Our target is a response regulator transcription factor from Alphaproteobacteria, possibly just one domain of it.

Target sequence: MKQTATRNGNRILIVDDDDDFRQILSQQMQLHEGFVATQVATAADALRESRNNSYDFIILDVGLPDMDGREACRVMRRNGVTTPIIMLTGADTEVDTILGLDSGANDYVTKPFRIEVLLARIRALDH

Starting nanobody, with both chains numbered sequentially: QVQLQESGGGLVQPGGSLRLSCAASGTSIEDYILGWYRQAPGKERELVASILSNGTTRYAESVEGRFTISRDNVKNTLYLQMNSLKPEDTAMYYCRDFDTKSWGQGTQVTVSS

Here is the predicted structure of the unmutated complex.
Amino acid sequence: MKQTATRNGNRILIVDDDDDFRQILSQQMQLHEGFVATQVATAADALRESRNNSYDFIILDVGLPDMDGREACRVMRRNGVTTPIIMLTGADTEVDTILGLDSGANDYVTKPFRIEVLLARIRALDH
Amino acid sequence: QVQLQESGGGLVQPGGSLRLSCAASGTSIEDYILGWYRQAPGKERELVASILSNGTTRYAESVEGRFTISRDNVKNTLYLQMNSLKPEDTAMYYCRDFDTKSWGQGTQVTVSS
């Protein structure tokens, strides 16, 4: 199944099991960066979306209900996904940072974070 | 680490008003995304209002026009002004910090004649 990419190239996949947070984040991405967001709550759905559709950015939570988001990121990379991925982690230690980088993500943001910091990280990856 | 404490709940008649407070400690909430949730008996928690770090507010359709979320950065306190209260607004009300996913302990609002 293939979705046409007729938009301006600002498609973002948001993967987090918190429905309200995804909605808030989606609205902020649209308002400030012009993204069109697809929201999923699980790693399984994220893997399906990344296989079946083109995205310009992926925001991927580590704490997903069915799989560690770092493992989901590794699977995406093994499957050939080259999309910029920013991981959201609930850990604030150097060990969790190193494990996040080993996943193949382009950057990570430790919770708690300000939305403006996430937006700046996205802009940095957008060249 | 932020700690949140709600207050201001109580028993009120339909059409009445209440102002809920959520006192925060441990860090400044100035740059945080904050919200109020409610949980009625037998129901899941639902987000009723949110306020972003830039001051933008959003409301659930069921409370829009009746509830107002605000933040006082000097007092480090989040507020929910609830007007024109209805029996269906009866719930335990919680404040939440979306950045750290912290919750308060809740304050009960009961709207009944």

Every structure and binding effect here is a model's prediction, and none is an experimental finding.

## Mutant 1: N54Q

We begin with N54Q in the binder's CDR2, and predicted binding is reduced against our reference, the starting design. N54 only grazes the target's Q28, H32 and E116. Glutamine keeps the amide and adds one carbon, yet the model no longer places the binder reliably. Such light contacts don't explain the loss. We keep N54.

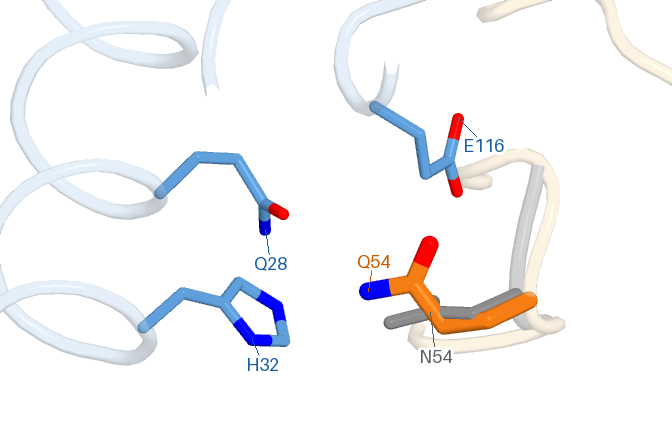
N54Q overlaid on the earlier design's pose near Q28, H32 and E116, with the old side chain gray, the new one orange and target residues blue. Dashes in these pictures mark polar contacts in a single prediction; a bond that most other predictions lack is treated as absent in the text.

## Mutant 2: D31I

Our model estimates that D31I, in CDR1, greatly boosts binding. The aspartate lies against the target's R114 and forms a salt bridge with it. Isoleucine gives up that bridge but spreads across the target's P112, F113 and R114, suggesting that this loop rewards nonpolar contact. Elsewhere, the binder's N54 gains a hydrogen bond to target Q28 and contact with I115, while binder R58 settles against target Q23. This becomes the reference.

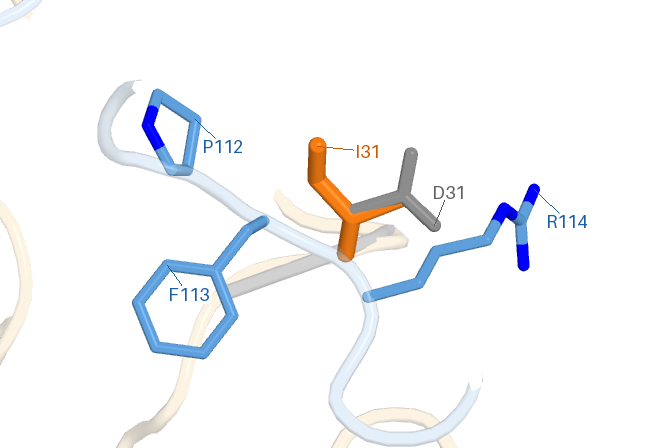
D31I beside target P112, F113 and R114, with the earlier binder overlaid on the new pose.

## Mutant 3: I31N+N54G

Next comes I31N+N54G, and relative to the reference, predicted binding deteriorates sharply. Asparagine puts a polar group where I31 covers the target's P112 to R114. Glycine removes the side chain with which N54 meets target Q28 and I115. No dependable pose emerges, and either replacement could be responsible, so we take neither.

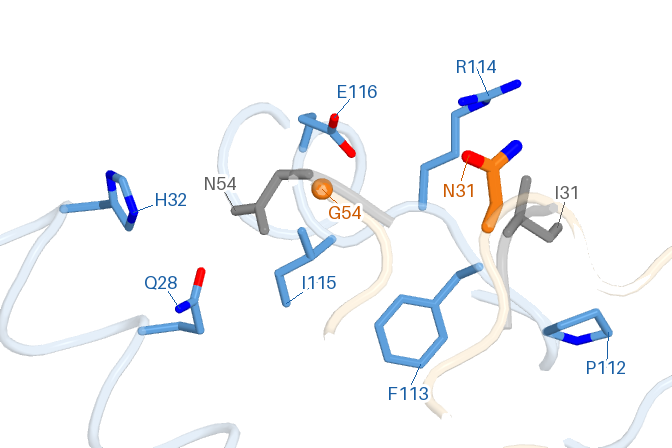
I31N+N54G overlaid on the earlier design's pose, near target Q28, H32 and P112 through E116.

## Mutant 4: E30A+K101D

The bottom line on E30A+K101D is much poorer predicted binding. In the reference, the binder's E30 in CDR1 forms a salt bridge with target R114, and its K101 in CDR3 forms one with target D17. Alanine removes the first charge, and aspartate reverses the second beside a cluster of target aspartates. Repulsion is a plausible cause, but we have no reliable pose and cannot separate the replacements. Both are dropped.

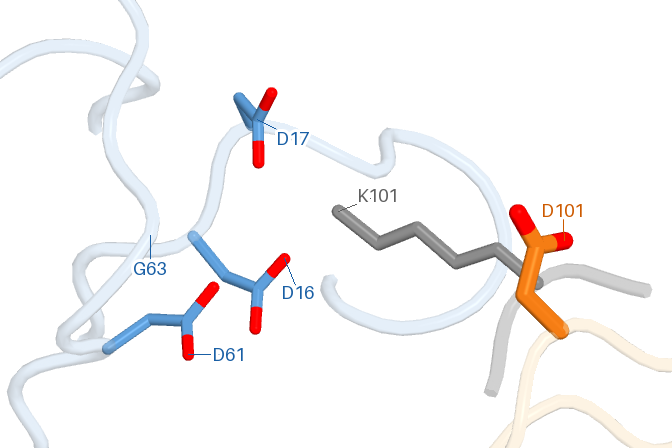
K101D near the target's D16, D17, D61 and G63.

## Mutant 5: S50F

With S50F installed in CDR2, we expect a far inferior binder. The serine only brushes I24 on a target helix, so you might imagine a ring filling the gap. With phenylalanine, however, the model cannot settle on a complex. Perhaps there is too little room for it. Serine stays.

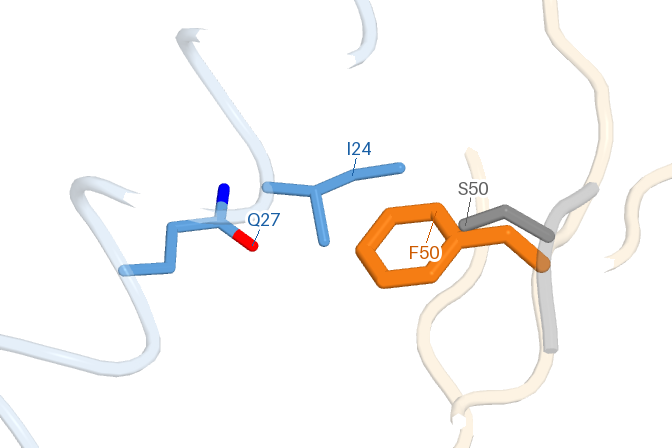
S50F beside the target's I24 and Q27.

## Mutant 6: S53Y

Now take S53Y, also in CDR2: predicted affinity worsens greatly. The binder's S53 hydrogen-bonds to the backbone of target I115. Tyrosine has a hydroxyl too, but at the far end of a large ring, probably ill placed for such a close approach. The pose becomes uncertain, and the reference stands.

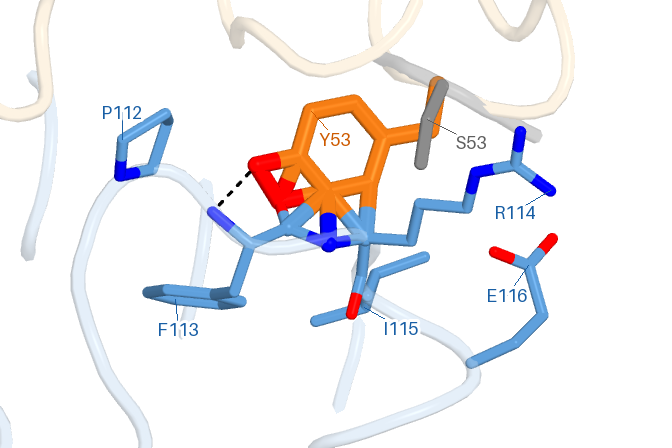
S53Y next to the target stretch from P112 to E116.

## Mutant 7: R58N+D99F

After R58N+D99F, predicted binding is greatly improved. In CDR2, R58 rests against target Q23, while the shorter asparagine just skims target Q27. In CDR3, D99 contacts only target P112, whereas phenylalanine nestles against F21, K111, P112 and F113. The binder's T56 also gains a hydrogen bond to target Q28. Covering a largely nonpolar patch with a ring is an appealing explanation, though neither replacement is tested alone. Both enter the new reference.

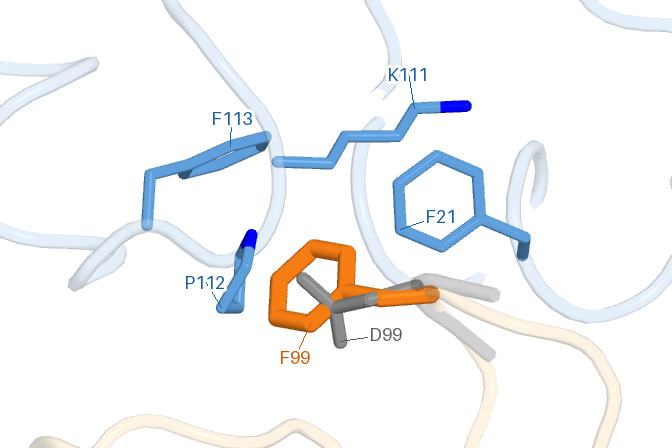
D99F among the target's F21, K111, P112 and F113.

## Mutant 8: S53T

The model estimates that S53T greatly diminishes binding. In this reference, S53 lies against target R114 and hydrogen-bonds to both the I115 backbone and E116. Threonine keeps the R114 contact and the backbone bond but loses E116, and the bond from binder T56 to target Q28 goes too. Its branching methyl may sit awkwardly here, though these modest changes hardly account for so large a drop. We keep serine.

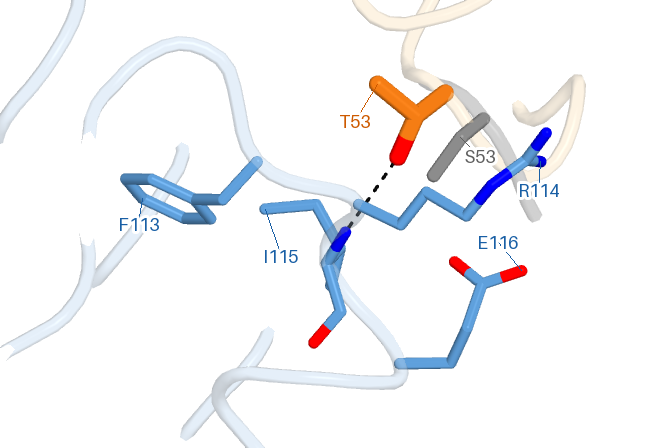
S53T beside the target's F113, R114, I115 and E116.

## Mutant 9: F99L

For F99L, predicted binding deteriorates relative to the reference. Leucine reaches the same target residues as phenylalanine, namely F21, K111, P112 and F113, so the identity of its neighbors doesn't explain the difference. Presumably a broad, flat ring fits this patch more closely than a smaller, branched side chain. F99 remains.

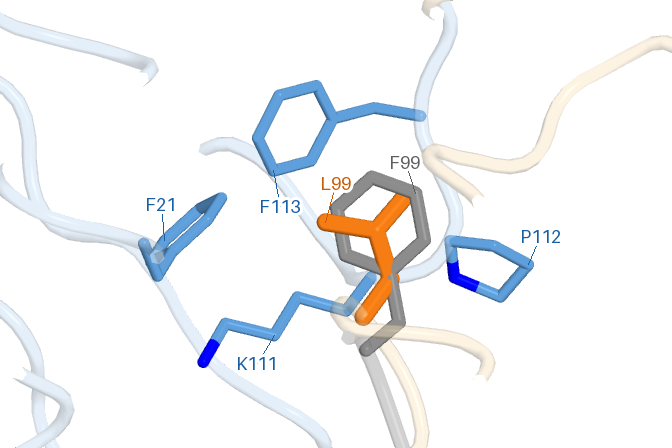
F99L against the target's F21, K111, P112 and F113.

## Mutant 10: S53T+F99R

The verdict on S53T+F99R is much poorer predicted binding. Threonine again disturbs the binder's contact with target R114, I115 and E116. Arginine puts a positive charge where F99 covers the nonpolar patch, close to target K111. That looks unfavorable, but no credible pose results, and S53T is already costly alone, so we cannot judge arginine's share. The reference holds.

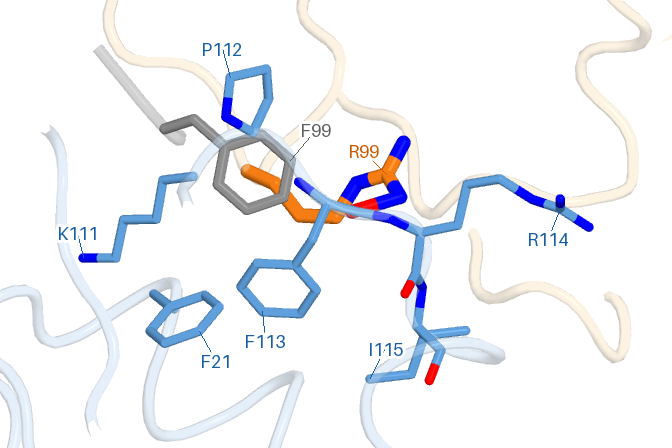
F99R near the target's F21 and K111 through I115.

## Mutant 11: F99Y

With F99Y installed, we expect a roughly equivalent binder. Tyrosine preserves the ring's contacts with target F21, K111, P112 and F113, and adds a hydrogen bond to the F113 backbone. That bond may only repay the cost of taking a hydroxyl out of water. Set beside leucine, this suggests the aromatic ring is what matters. We stay with phenylalanine.

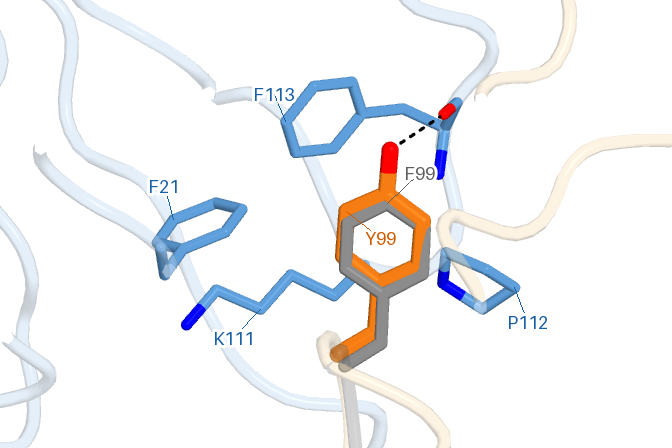
F99Y with the target's F21, K111, P112 and F113.

## Mutant 12: Y32F+S53N+K101R

Now consider Y32F+S53N+K101R: predicted affinity improves. In CDR1, phenylalanine lies against target P112 just as tyrosine does. N53 keeps the R114 contact and gives up serine's bond to E116, but hydrogen-bonds to the target backbone at F113 as well as I115. Where K101 pairs with target D17, arginine's broad charged group forms salt bridges with D16, D17 and D61, despite the like charge of K111 nearby.

Meanwhile, binder I33 leaves target F21 and I24, and binder T56 loses its bond to Q28. The new polar contacts may outweigh those losses, but the credit belongs to the set, which becomes our reference.

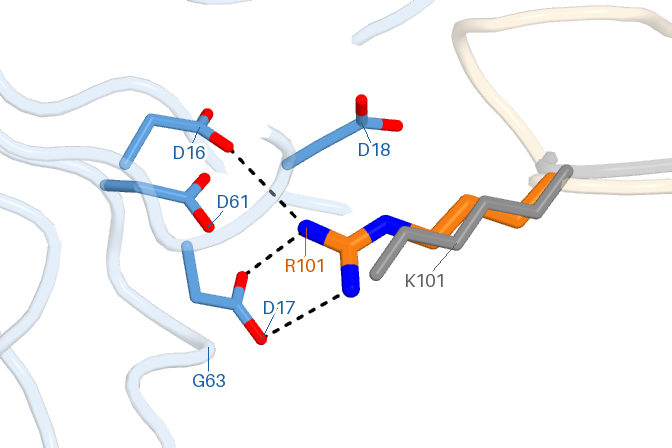
K101R among the target's D16, D17, D18, D61 and G63.

## Mutant 13: S50Y+F98Y+R101S

After S50Y+F98Y+R101S, predicted binding is greatly reduced. Tyrosine puts another ring at binder position 50, near target I24. F98, in CDR3, gains a hydroxyl where it fits against target D20, F21 and I24. And serine cannot reproduce R101's salt bridges to the target's aspartates. Without a trustworthy pose we cannot divide the blame, and none is kept.

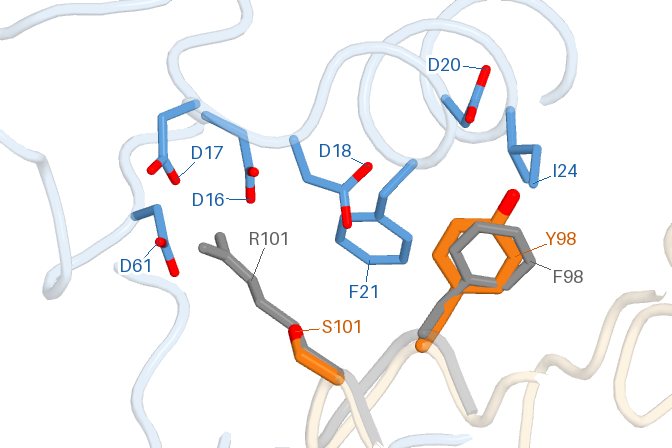
F98Y+R101S overlaid on the earlier design's pose, near target D16 to D18, D20, F21, I24 and D61.

## Mutant 14: F32W+L52F+F99K

Our model estimates that F32W+L52F+F99K greatly diminishes binding. Tryptophan extends beyond target P112 to F21, K111 and F113, bonding to the F113 backbone. That is the patch F99 covers in the reference, and lysine retains only P112. In CDR2, F52 meets target I24, Q28 and I115, as leucine does.

The binder's I33, N54 and N58 gain contacts, but its I31 loses target P112 and R114, and its N53 loses the I115 backbone. Tryptophan apparently cannot make up for the combined disruption. We keep the reference.

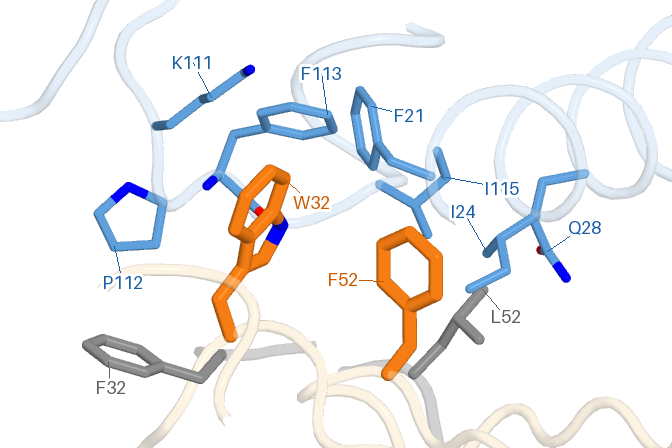
L52F+F32W near the target's F21, I24, Q28, K111 to F113, and I115.

## Mutant 15: F32Y+R96N

With F32Y+R96N, predicted binding deteriorates against the reference. Either ring at binder position 32 rests on target P112. In CDR3, though, R96 forms a salt bridge with target D18, and asparagine finds no lasting partner. The framework's Y37 also loses its hold on target D20, and binder N54 leaves I115. Binder I31 and R101 pick up target F113 and D18, respectively. The missing bridge is a reasonable suspect, though untested alone. Neither replacement is kept.

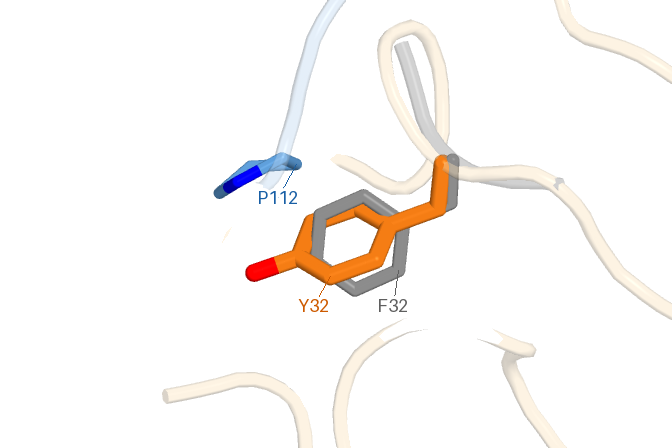
F32Y beside the target's P112.

## Mutant 16: F32T+L52F+N53H

The bottom line on F32T+L52F+N53H is poorer predicted binding. Threonine loses the ring's contact with target P112, while F52 keeps leucine's neighbors. Histidine lies against target R114 and I115 and retains the I115 backbone bond, but not the one to F113. The binder's I33 and T56 regain their earlier contacts, yet its E30 loses the bridge to target R114 and its I31 leaves P112 and R114. A looser CDR1 grip may explain the result. The reference stays.

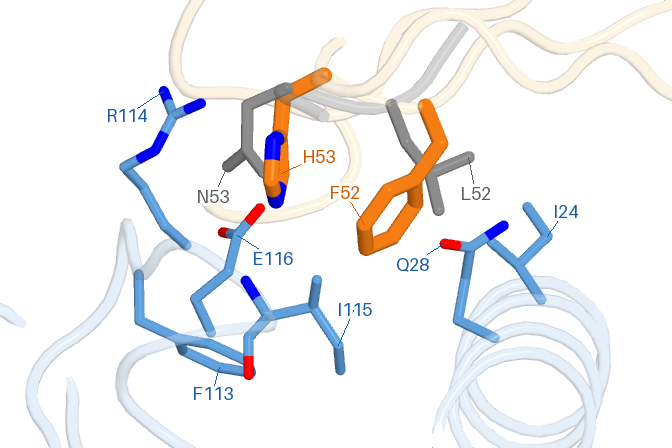
N53H+L52F near the target's I24, Q28 and F113 through E116.

## Mutant 17: I31Y+I33H+R96I

With I31Y+I33H+R96I installed, we expect a much inferior binder. Tyrosine adds bulk where I31 meets target P112 and R114, histidine brings polarity where I33 touches target I115, and isoleucine removes R96's charge opposite target D18. Any of these could hurt, and the model offers no firm pose to help us choose. All are set aside.

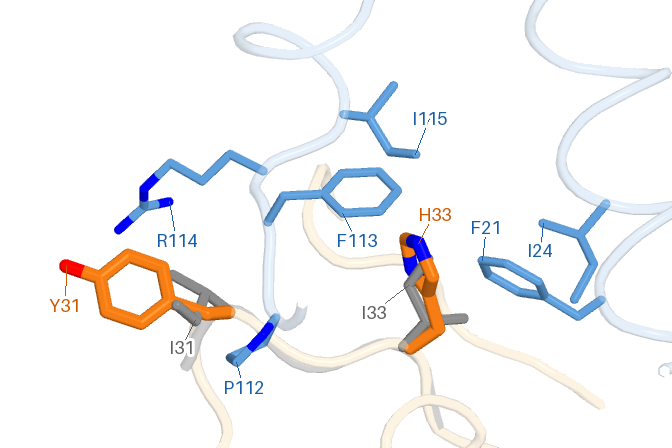
I33H+I31Y overlaid on the earlier design's pose, near target F21, I24 and P112 through I115.

## Mutant 18: I31D+N53D+F99M

For I31D+N53D+F99M, predicted affinity worsens greatly. D31 keeps contact with target R114 but loses P112. D53 touches target R114 and I115 and keeps the I115 backbone bond, but loses the F113 bond. Methionine covers the same patch as F99, without a ring. Binder E30 also loses its salt bridge, and binder L52 and N54 leave target I115. Undoing the favorable D31I probably contributes, though the other replacements may too. We keep none.

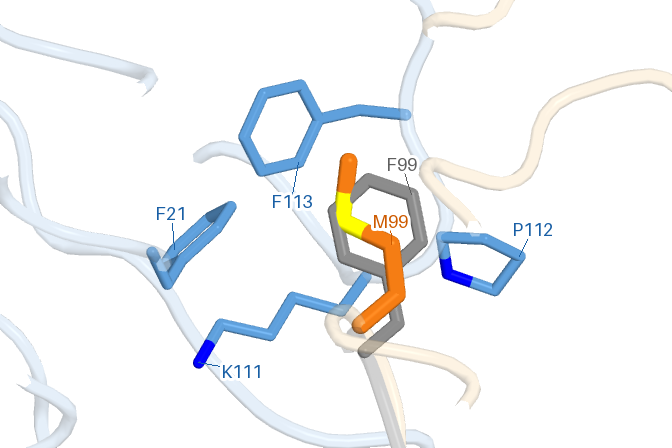
F99M against the target's F21, K111, P112 and F113.

## What this target wants

The best design is mutant 12, carrying D31I+Y32F+S53N+R58N+D99F+K101R. Its modelled interface is confident, and it is predicted to bind far better than the starting nanobody.

Final sequence: QVQLQESGGGLVQPGGSLRLSCAASGTSIEIFILGWYRQAPGKERELVASILNNGTTNYAESVEGRFTISRDNVKNTLYLQMNSLKPEDTAMYYCRDFFTRSWGQGTQVTVSS

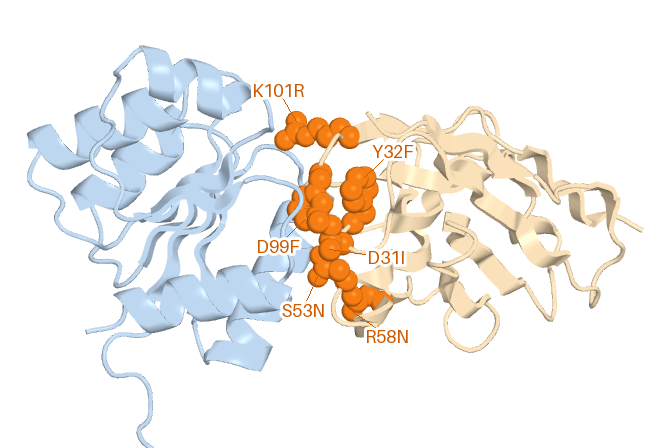
The final complex, with the target pale blue, the binder pale orange and side chains that differ from the start as orange spheres.

So what do the predictions favor? First, nonpolar cover for the target's F21 and its K111 to R114 loop: isoleucine at binder position 31, and phenylalanine or tyrosine at 99. Those preferences have the support of single replacements. Around them, the binder's F32 rests on target P112, F98 on D20, F21 and I24, and L52 and I33 on I115.

Second, the predictions favor compact, polar side chains at binder positions 53 and 54, with N53 bonding to the target's backbone and N54 to its Q28. Third, they favor complementary charges, although that evidence comes from combined replacements: binder R101 faces target D16, D17 and D61, R96 faces D18, and E30 faces R114. The framework's Y37 and L47 complete the interface at target D20.

On the binder, the predictions argue against a ring at position 50, threonine or tyrosine at 53, glutamine at 54, aspartate at 31 and losing the ring at 99. More tentatively, they discourage removing the positive charge at 96 or 101.